# Minibinder design review: ribonuclease P protein component

The target is the ribonuclease P protein component from Sediminitomix flava.

Target sequence: MFTEGSSVFSYPFKLYYLPSSQSSETTSFVYPEFLVSVSKRNFKHAVDRNRIKRMIRENYRLHKAILEESGTSLHAIGVVYVGKKIEPFDLMDRKLRKLLYTLGEKA

Starting binder: SPRPLTSKDLQRAFEPDMDDVEDAMDQADYEAEQRGLSPEEKRRAVERTGQRAEGRMMRRMARLLRRAAGEEEEEAAQ

Structure prediction before any mutation:
């Protein structure tokens, strides 16, 4: 079921991931490319979309070590904000953290 | 020129790809409404369209990442 359409969901995020093509024979961990998009149909003003992108990048910065701790090897993560409003930073923080833990279980 | 892609290049490709996914789903929703499909039928049609568009986006991203790693050029020399 999860083999095709490599994505996970926890509102307000849909997160796509691309597995690394390299073997796990590394001596150091490499973080994936981290890509962010905000749904334009929900946010027509670039200022709001950029604000949301900054919040997501900050949440990731605070928690990306989860990927290193679990040894999750990915080429890229793409996060799409599909929320209808700008959610509080606190809620976004918890939800992104949950998604990162989920990636650690799947890889 | 096919020189190494940067993180900015990947980000610039990702955003319009996701815009295209949303646009395809919106178009499918509009077409389903014009055909008078039930809400359930519309939901399934939009979902199928979204899954196909997401698949295309994921394949394009994988290709761009292979280009950034320098793996693609030998296979595309036709």

All structures and binding outcomes here are computed predictions, not measurements.

## Q11→I + M18→W + E54→F

In the starting binder, the first reference, Q11 touches target L35 and hydrogen-bonds to R57 and the V36 backbone. M18 rests on target Y16, S37 and V80, while E54 pairs with target K14 and hydrogen-bonds to Y16.

Against the target, this candidate shows a large predicted loss in affinity. No reliable pose emerges, plausibly because the polar bonds are forfeited and tryptophan crowds the methionine site.

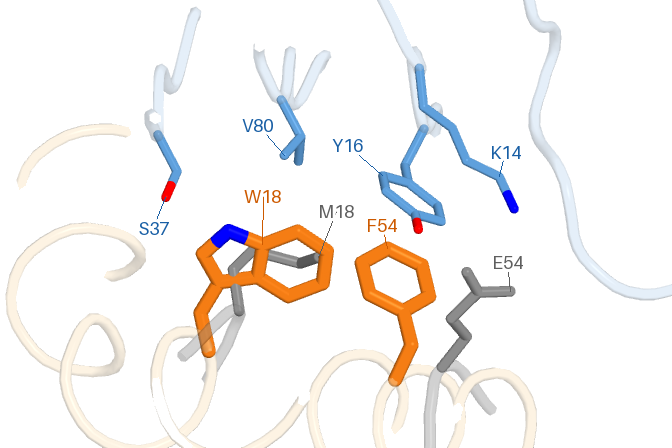
M18→W + E54→F overlaid on the reference pose, with old side chains gray, new ones orange and target K14, Y16, S37 and V80 blue. Throughout, dashed lines are the polar contacts of just the one model drawn; a bond that most other predictions lack is treated as absent in the text.

## E22→R + D23→Q + M61→I

On the binder's first helix, E22 hydrogen-bonds to target S39 and the K40 backbone, while D23 has no stable contact. M61, on the second helix, grazes target L18 and L35.

The modelled hold becomes much looser, and the binder's placement is uncertain. Arginine near target K40 and R41 may be repelled.

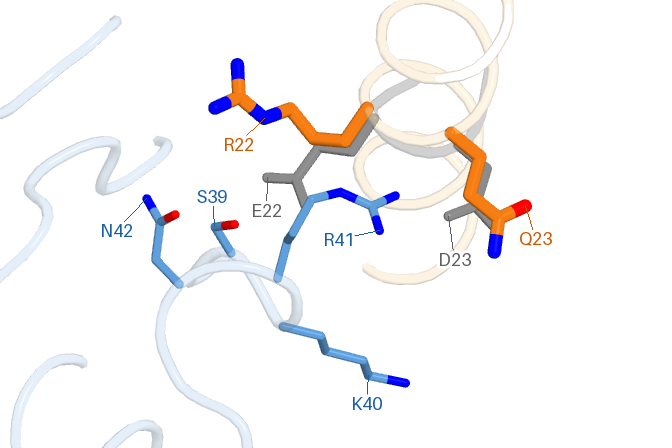
E22→R + D23→Q with target S39, K40, R41 and N42.

## F14→H + M57→N + M61→N

Binder F14 lies across target strand residues L35, V36, S37 and G78. M57 touches target Y16, and M61 skims L18 and L35.

These mutations are predicted to be strongly unfavorable for binding. No dependable pose results, and making these side chains polar probably weakens hydrophobic packing against the strands.

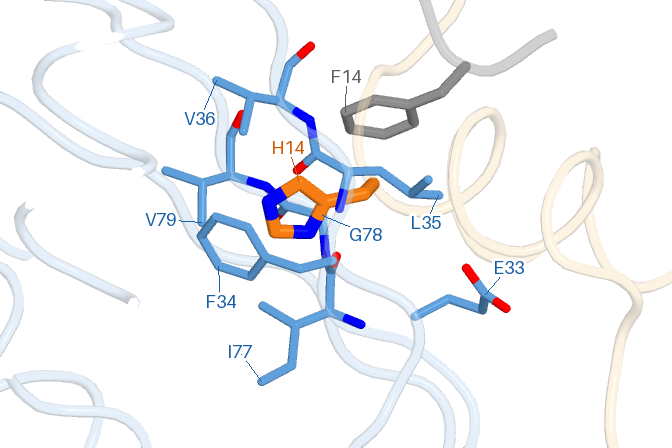
F14→H overlaid on the reference pose with target L35, V36 and G78.

## D23→E + M61→Q + E71→K

Binder D23 has no steady partner, M61 lightly touches target L18 and L35, and loop residue E71 brushes target S21.

If these mutations go ahead, the reference is expected to remain much the better binder. The candidate cannot be placed reliably, which such light contacts do not explain. Every candidate replacing M61 fares badly, but none changes it alone.

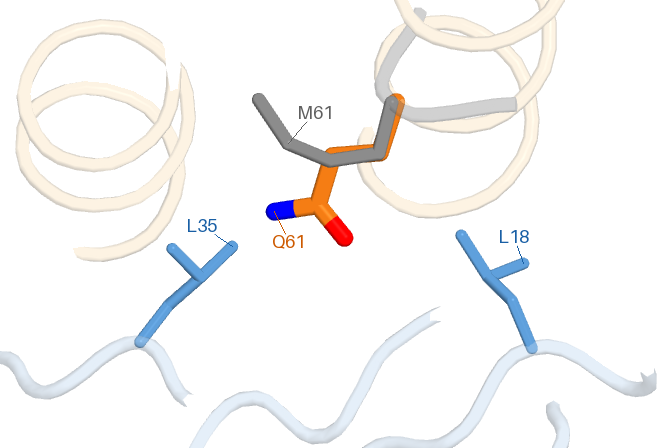
M61→Q overlaid on the reference pose with target L18 and L35.

## S1→Q + S7→R + Q51→E

Binder S7 hydrogen-bonds to target E33, while S1 and Q51 make no lasting contact.

The candidate's computed affinity falls sharply. R7 forms a salt bridge with target E33, but Q11 loses its hydrogen bond to target R57. The longer side chain may disturb how the first helix sits.

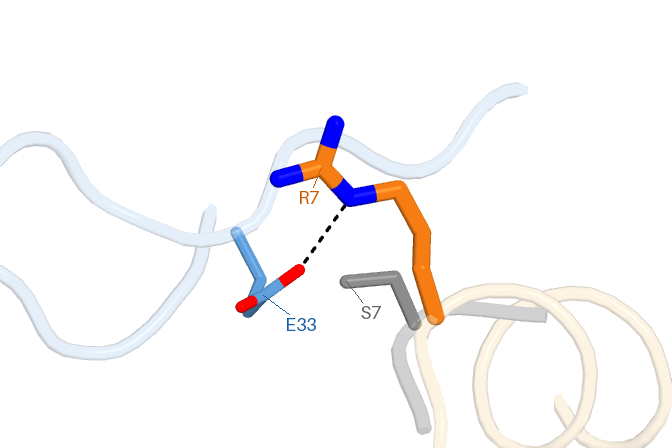
S7→R with target E33.

## L10→F + Q11→F + E22→W

Binder L10 leans on target E33, Q11 bonds to target V36 and R57, and E22 bonds to target S39 and K40.

The predicted effect is a far looser hold, with no trustworthy pose. The aromatic rings probably add too much bulk while failing to reproduce the hydrogen bonds.

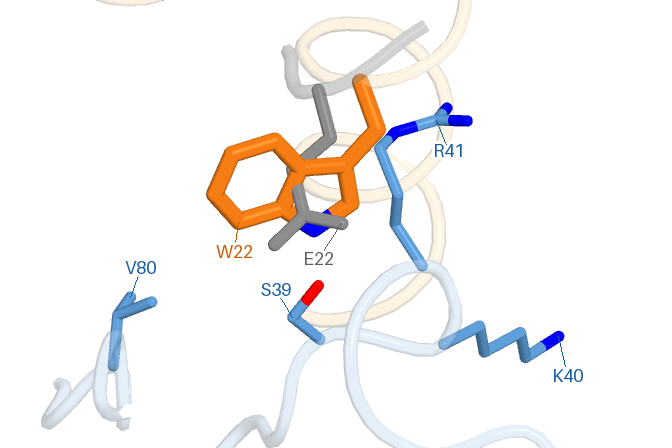
E22→W with target S39, K40, R41 and V80.

## R12→A + Y30→R + L65→T

Binder R12 and Y30 have no steady target partners. L65, on the second helix, sits against target E33 and A76.

The combination is predicted to be favorable for binding and becomes the reference. T65 only grazes target L18, H75 and A76, while A12 and R30 stay free. Elsewhere, L10 reaches target L35 and E22 gains a salt bridge to target R41. A smaller residue at 65 may let the helices settle better, though no mutation is isolated.

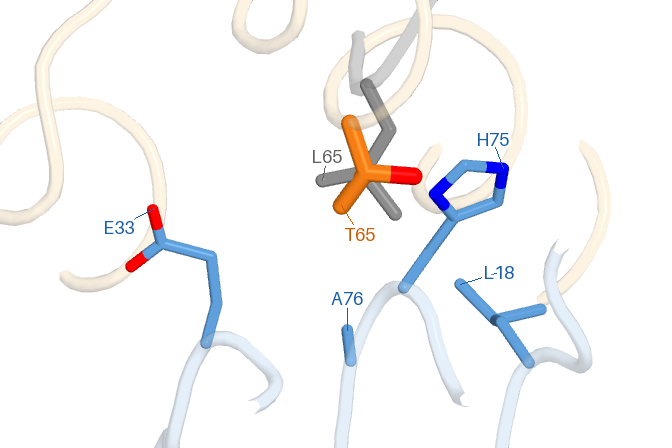
L65→T with target L18, E33, H75 and A76.

## Q11→E + M18→L + A62→V

Binder Q11 engages target L35, V36 and R57, M18 spans target Y16, S37 and V80, and A62 just reaches target L18.

With these mutations, the reference is expected to bind far better than the candidate. E11 keeps the backbone bond and forms a salt bridge with target R57, but leaves L35. Binder L18 retains only target V80, and F14 loses target V36. This thinner packing seems to outweigh new contacts from V62 to target L18 and T65 to target H75.

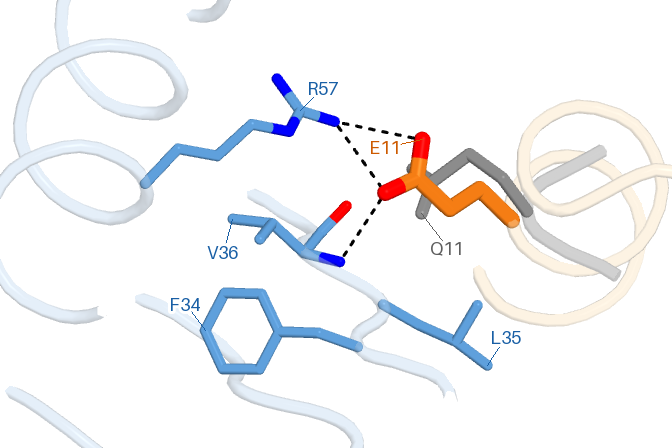
Q11→E with target F34, L35, V36 and R57.

## D26→A + Q51→R + R56→I

Binder D26 forms a salt bridge with target R41, Q51 brushes target E4, and R56 has no stable contact.

Predicted affinity is essentially unchanged, so the reference stays. None of the new side chains engages steadily, and target R41 loses its bridges to D26 and E22. Contacts from T65 to target A76, and from R66 and E71 to target H75, may compensate.

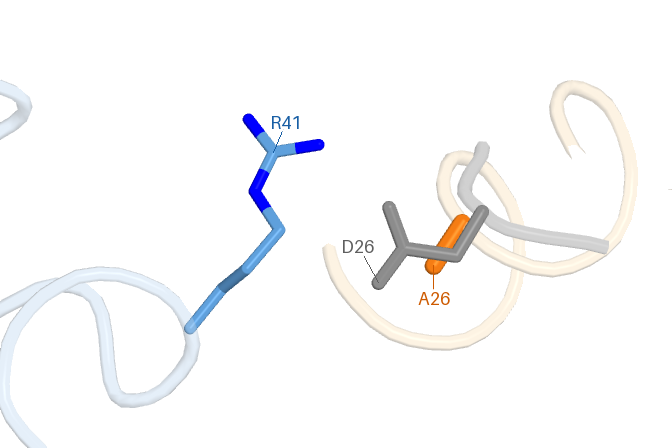
D26→A with target R41.

## F14→L + E15→V + E22→R

Binder F14 covers the target strands, E15 pairs with target K53, and E22 engages target S39 and R41.

The modelled hold loosens greatly, and the pose shifts. L14 touches only target L35, V15 meets target S37, and R22 moves to target V82. M18 slides from target Y16 toward L35, G78 and V79, perhaps filling space the ring vacates, and Q11 loses its backbone bond.

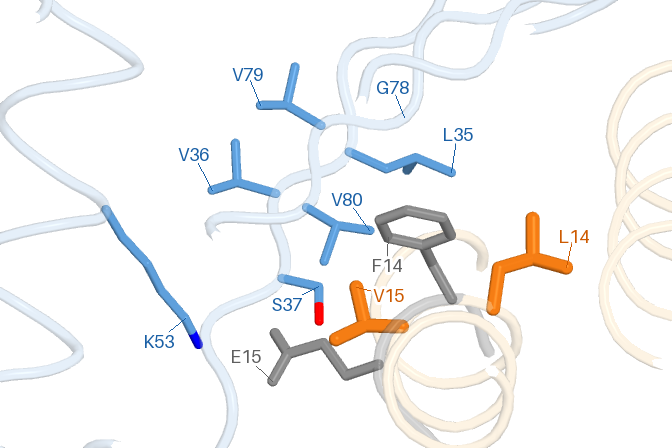
F14→L + E15→V with target L35, V36, S37, K53 and G78.

## L10→G + Q51→F + E54→D

Binder L10 contacts target E33 and L35, Q51 skims target E4, and E54 bonds to target K14 and Y16.

This set is computed to be highly unfavorable for binding, and no pose is convincing. Glycine removes the leucine's packing and may destabilize the helix, although the other mutations could contribute.

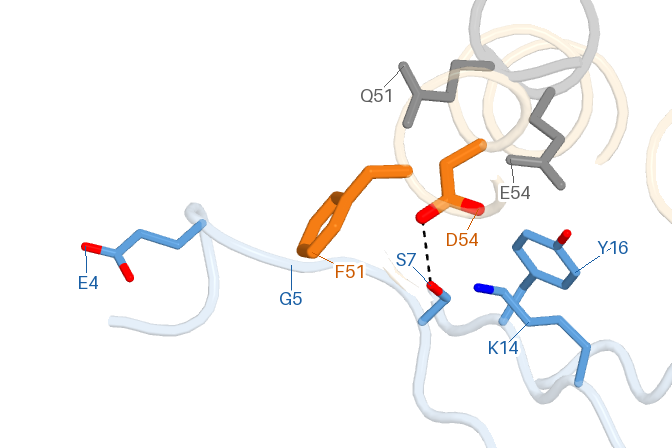
E54→D + Q51→F with target E4, G5, K14 and Y16.

## P16→S + Q51→R + R56→I

Binder P16, within the first helix, lacks a steady target contact, as does R56. Q51 grazes target E4.

With these mutations, the candidate is expected to outperform the reference, and it takes over that role. The new residues make no stable contacts, but F14 gains target V79, T65 rests on target A76, and E71 hydrogen-bonds to target H75. E22 loses its bridge to target R41.

Q51→R + R56→I appears neutral alongside D26→A, so the difference may come from removing a helix-straining proline, keeping D26, or both.

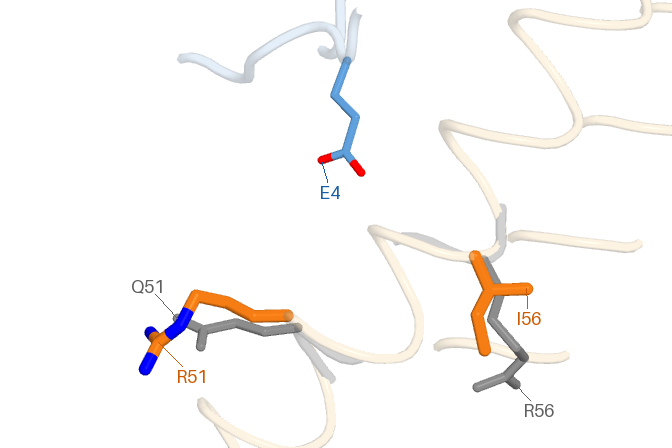
Q51→R + R56→I with target E4.

## F14→L + E54→D + R66→W

Binder F14 now covers target Y16, L35 to S37 and G78 to V80. E54 bonds to target K14 and Y16, and R66 lies against target H75.

The candidate shows a steep predicted drop in affinity. D54 preserves the glutamate's contacts, but L14 keeps only target L35 and S37, W66 scarcely reaches target H75, and M18 loses target Y16 and S37. The missing phenyl ring is the likeliest cause.

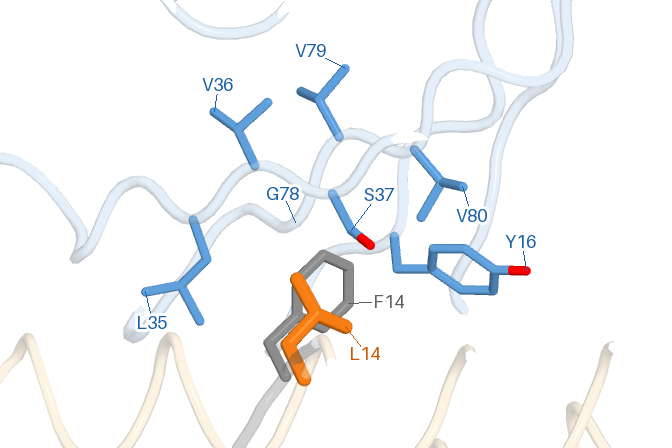
F14→L with target Y16, L35 to S37 and G78 to V80.

## S1→N + L37→Y + T65→V

Binder loop residues S1 and L37 have no lasting contacts, and T65 touches target A76.

The predicted hold is neither appreciably tighter nor looser, and the reference stays. V65 adds target L18 and H75, while the loop residues remain free. Extra packing here apparently brings little.

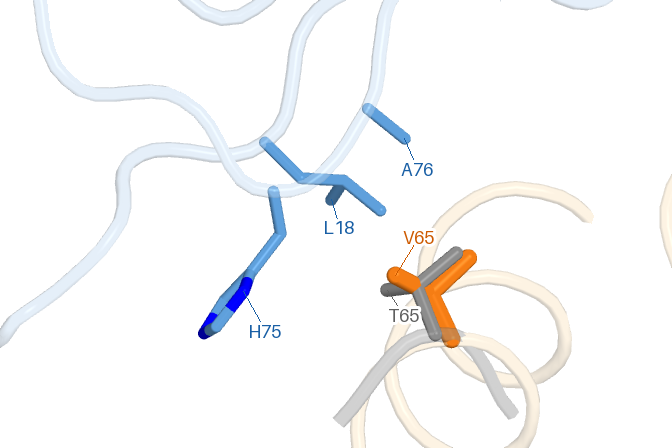
T65→V with target L18, H75 and A76.

## E15→K + D19→E + E22→L

Binder E15 and D19 form salt bridges with target K53 and K40 respectively, and E22 hydrogen-bonds to target S39.

The mutations are predicted to be unfavorable for binding. K15 sits near the like charge of target K40, which E19 hardly reaches, and L22 rests on target R41. Poorer charge matching with this basic patch probably explains the loss.

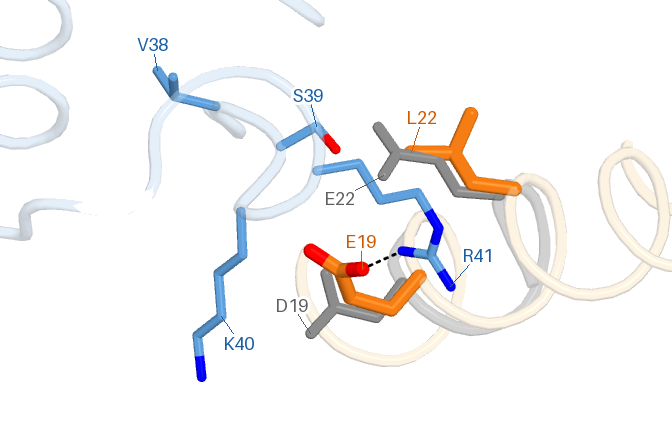
E22→L + D19→E with target V38, S39, K40 and R41.

## L10→I + E54→K + Q78→N

Binder L10 touches target E33 and L35, E54 bonds to target K14 and Y16, and terminal Q78 is unengaged.

If these mutations go ahead, the reference is expected to remain the better binder. I10 keeps the leucine's contacts. K54 still touches target Y16 but loses the hydrogen bond and faces K14, so repulsion is a likely cause. F14, M18 and E71 also lose contacts.

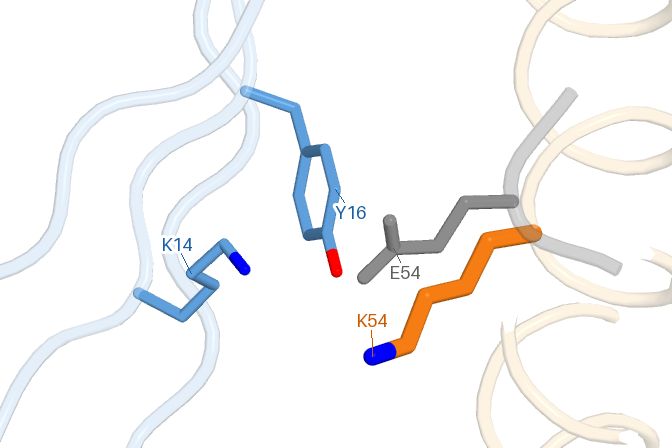
E54→K with target K14 and Y16.

## The resulting design and what the target favors

The best design carries R12→A + P16→S + Y30→R + Q51→R + R56→I + L65→T. It is predicted to bind far better than the start, with a confidently modelled interface.

Final binder: SPRPLTSKDLQAAFESDMDDVEDAMDQADREAEQRGLSPEEKRRAVERTGRRAEGIMMRRMARLTRRAAGEEEEEAAQ

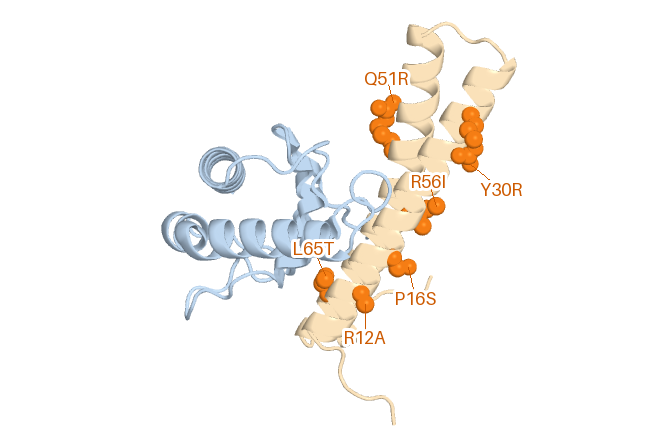
The final complex, with the target pale blue, the binder pale orange and side chains that differ from the start as orange spheres.

The predictions favor keeping the central contacts and adjusting their surroundings, though grouped mutations make each positional preference an inference. On the target strands, they favor phenylalanine at binder position 14, flanked by an aliphatic residue at 10 and flexible methionines at 18, 57, 58 and possibly 61. Glutamine at 11 suits the target's V36 backbone and R57.

Acidic binder residues at 15, 19, 22 and 26 complement target K53 and the S39 to R41 loop, and another at 54 suits target K14 and Y16. Threonine or valine fits binder position 65, and serine may be preferable to proline at 16.

The predictions disfavor a smaller or polar residue at binder position 14, positive charge at 15, 22 or 54, hydrophobic replacements at 11 or 22, and glycine at 10.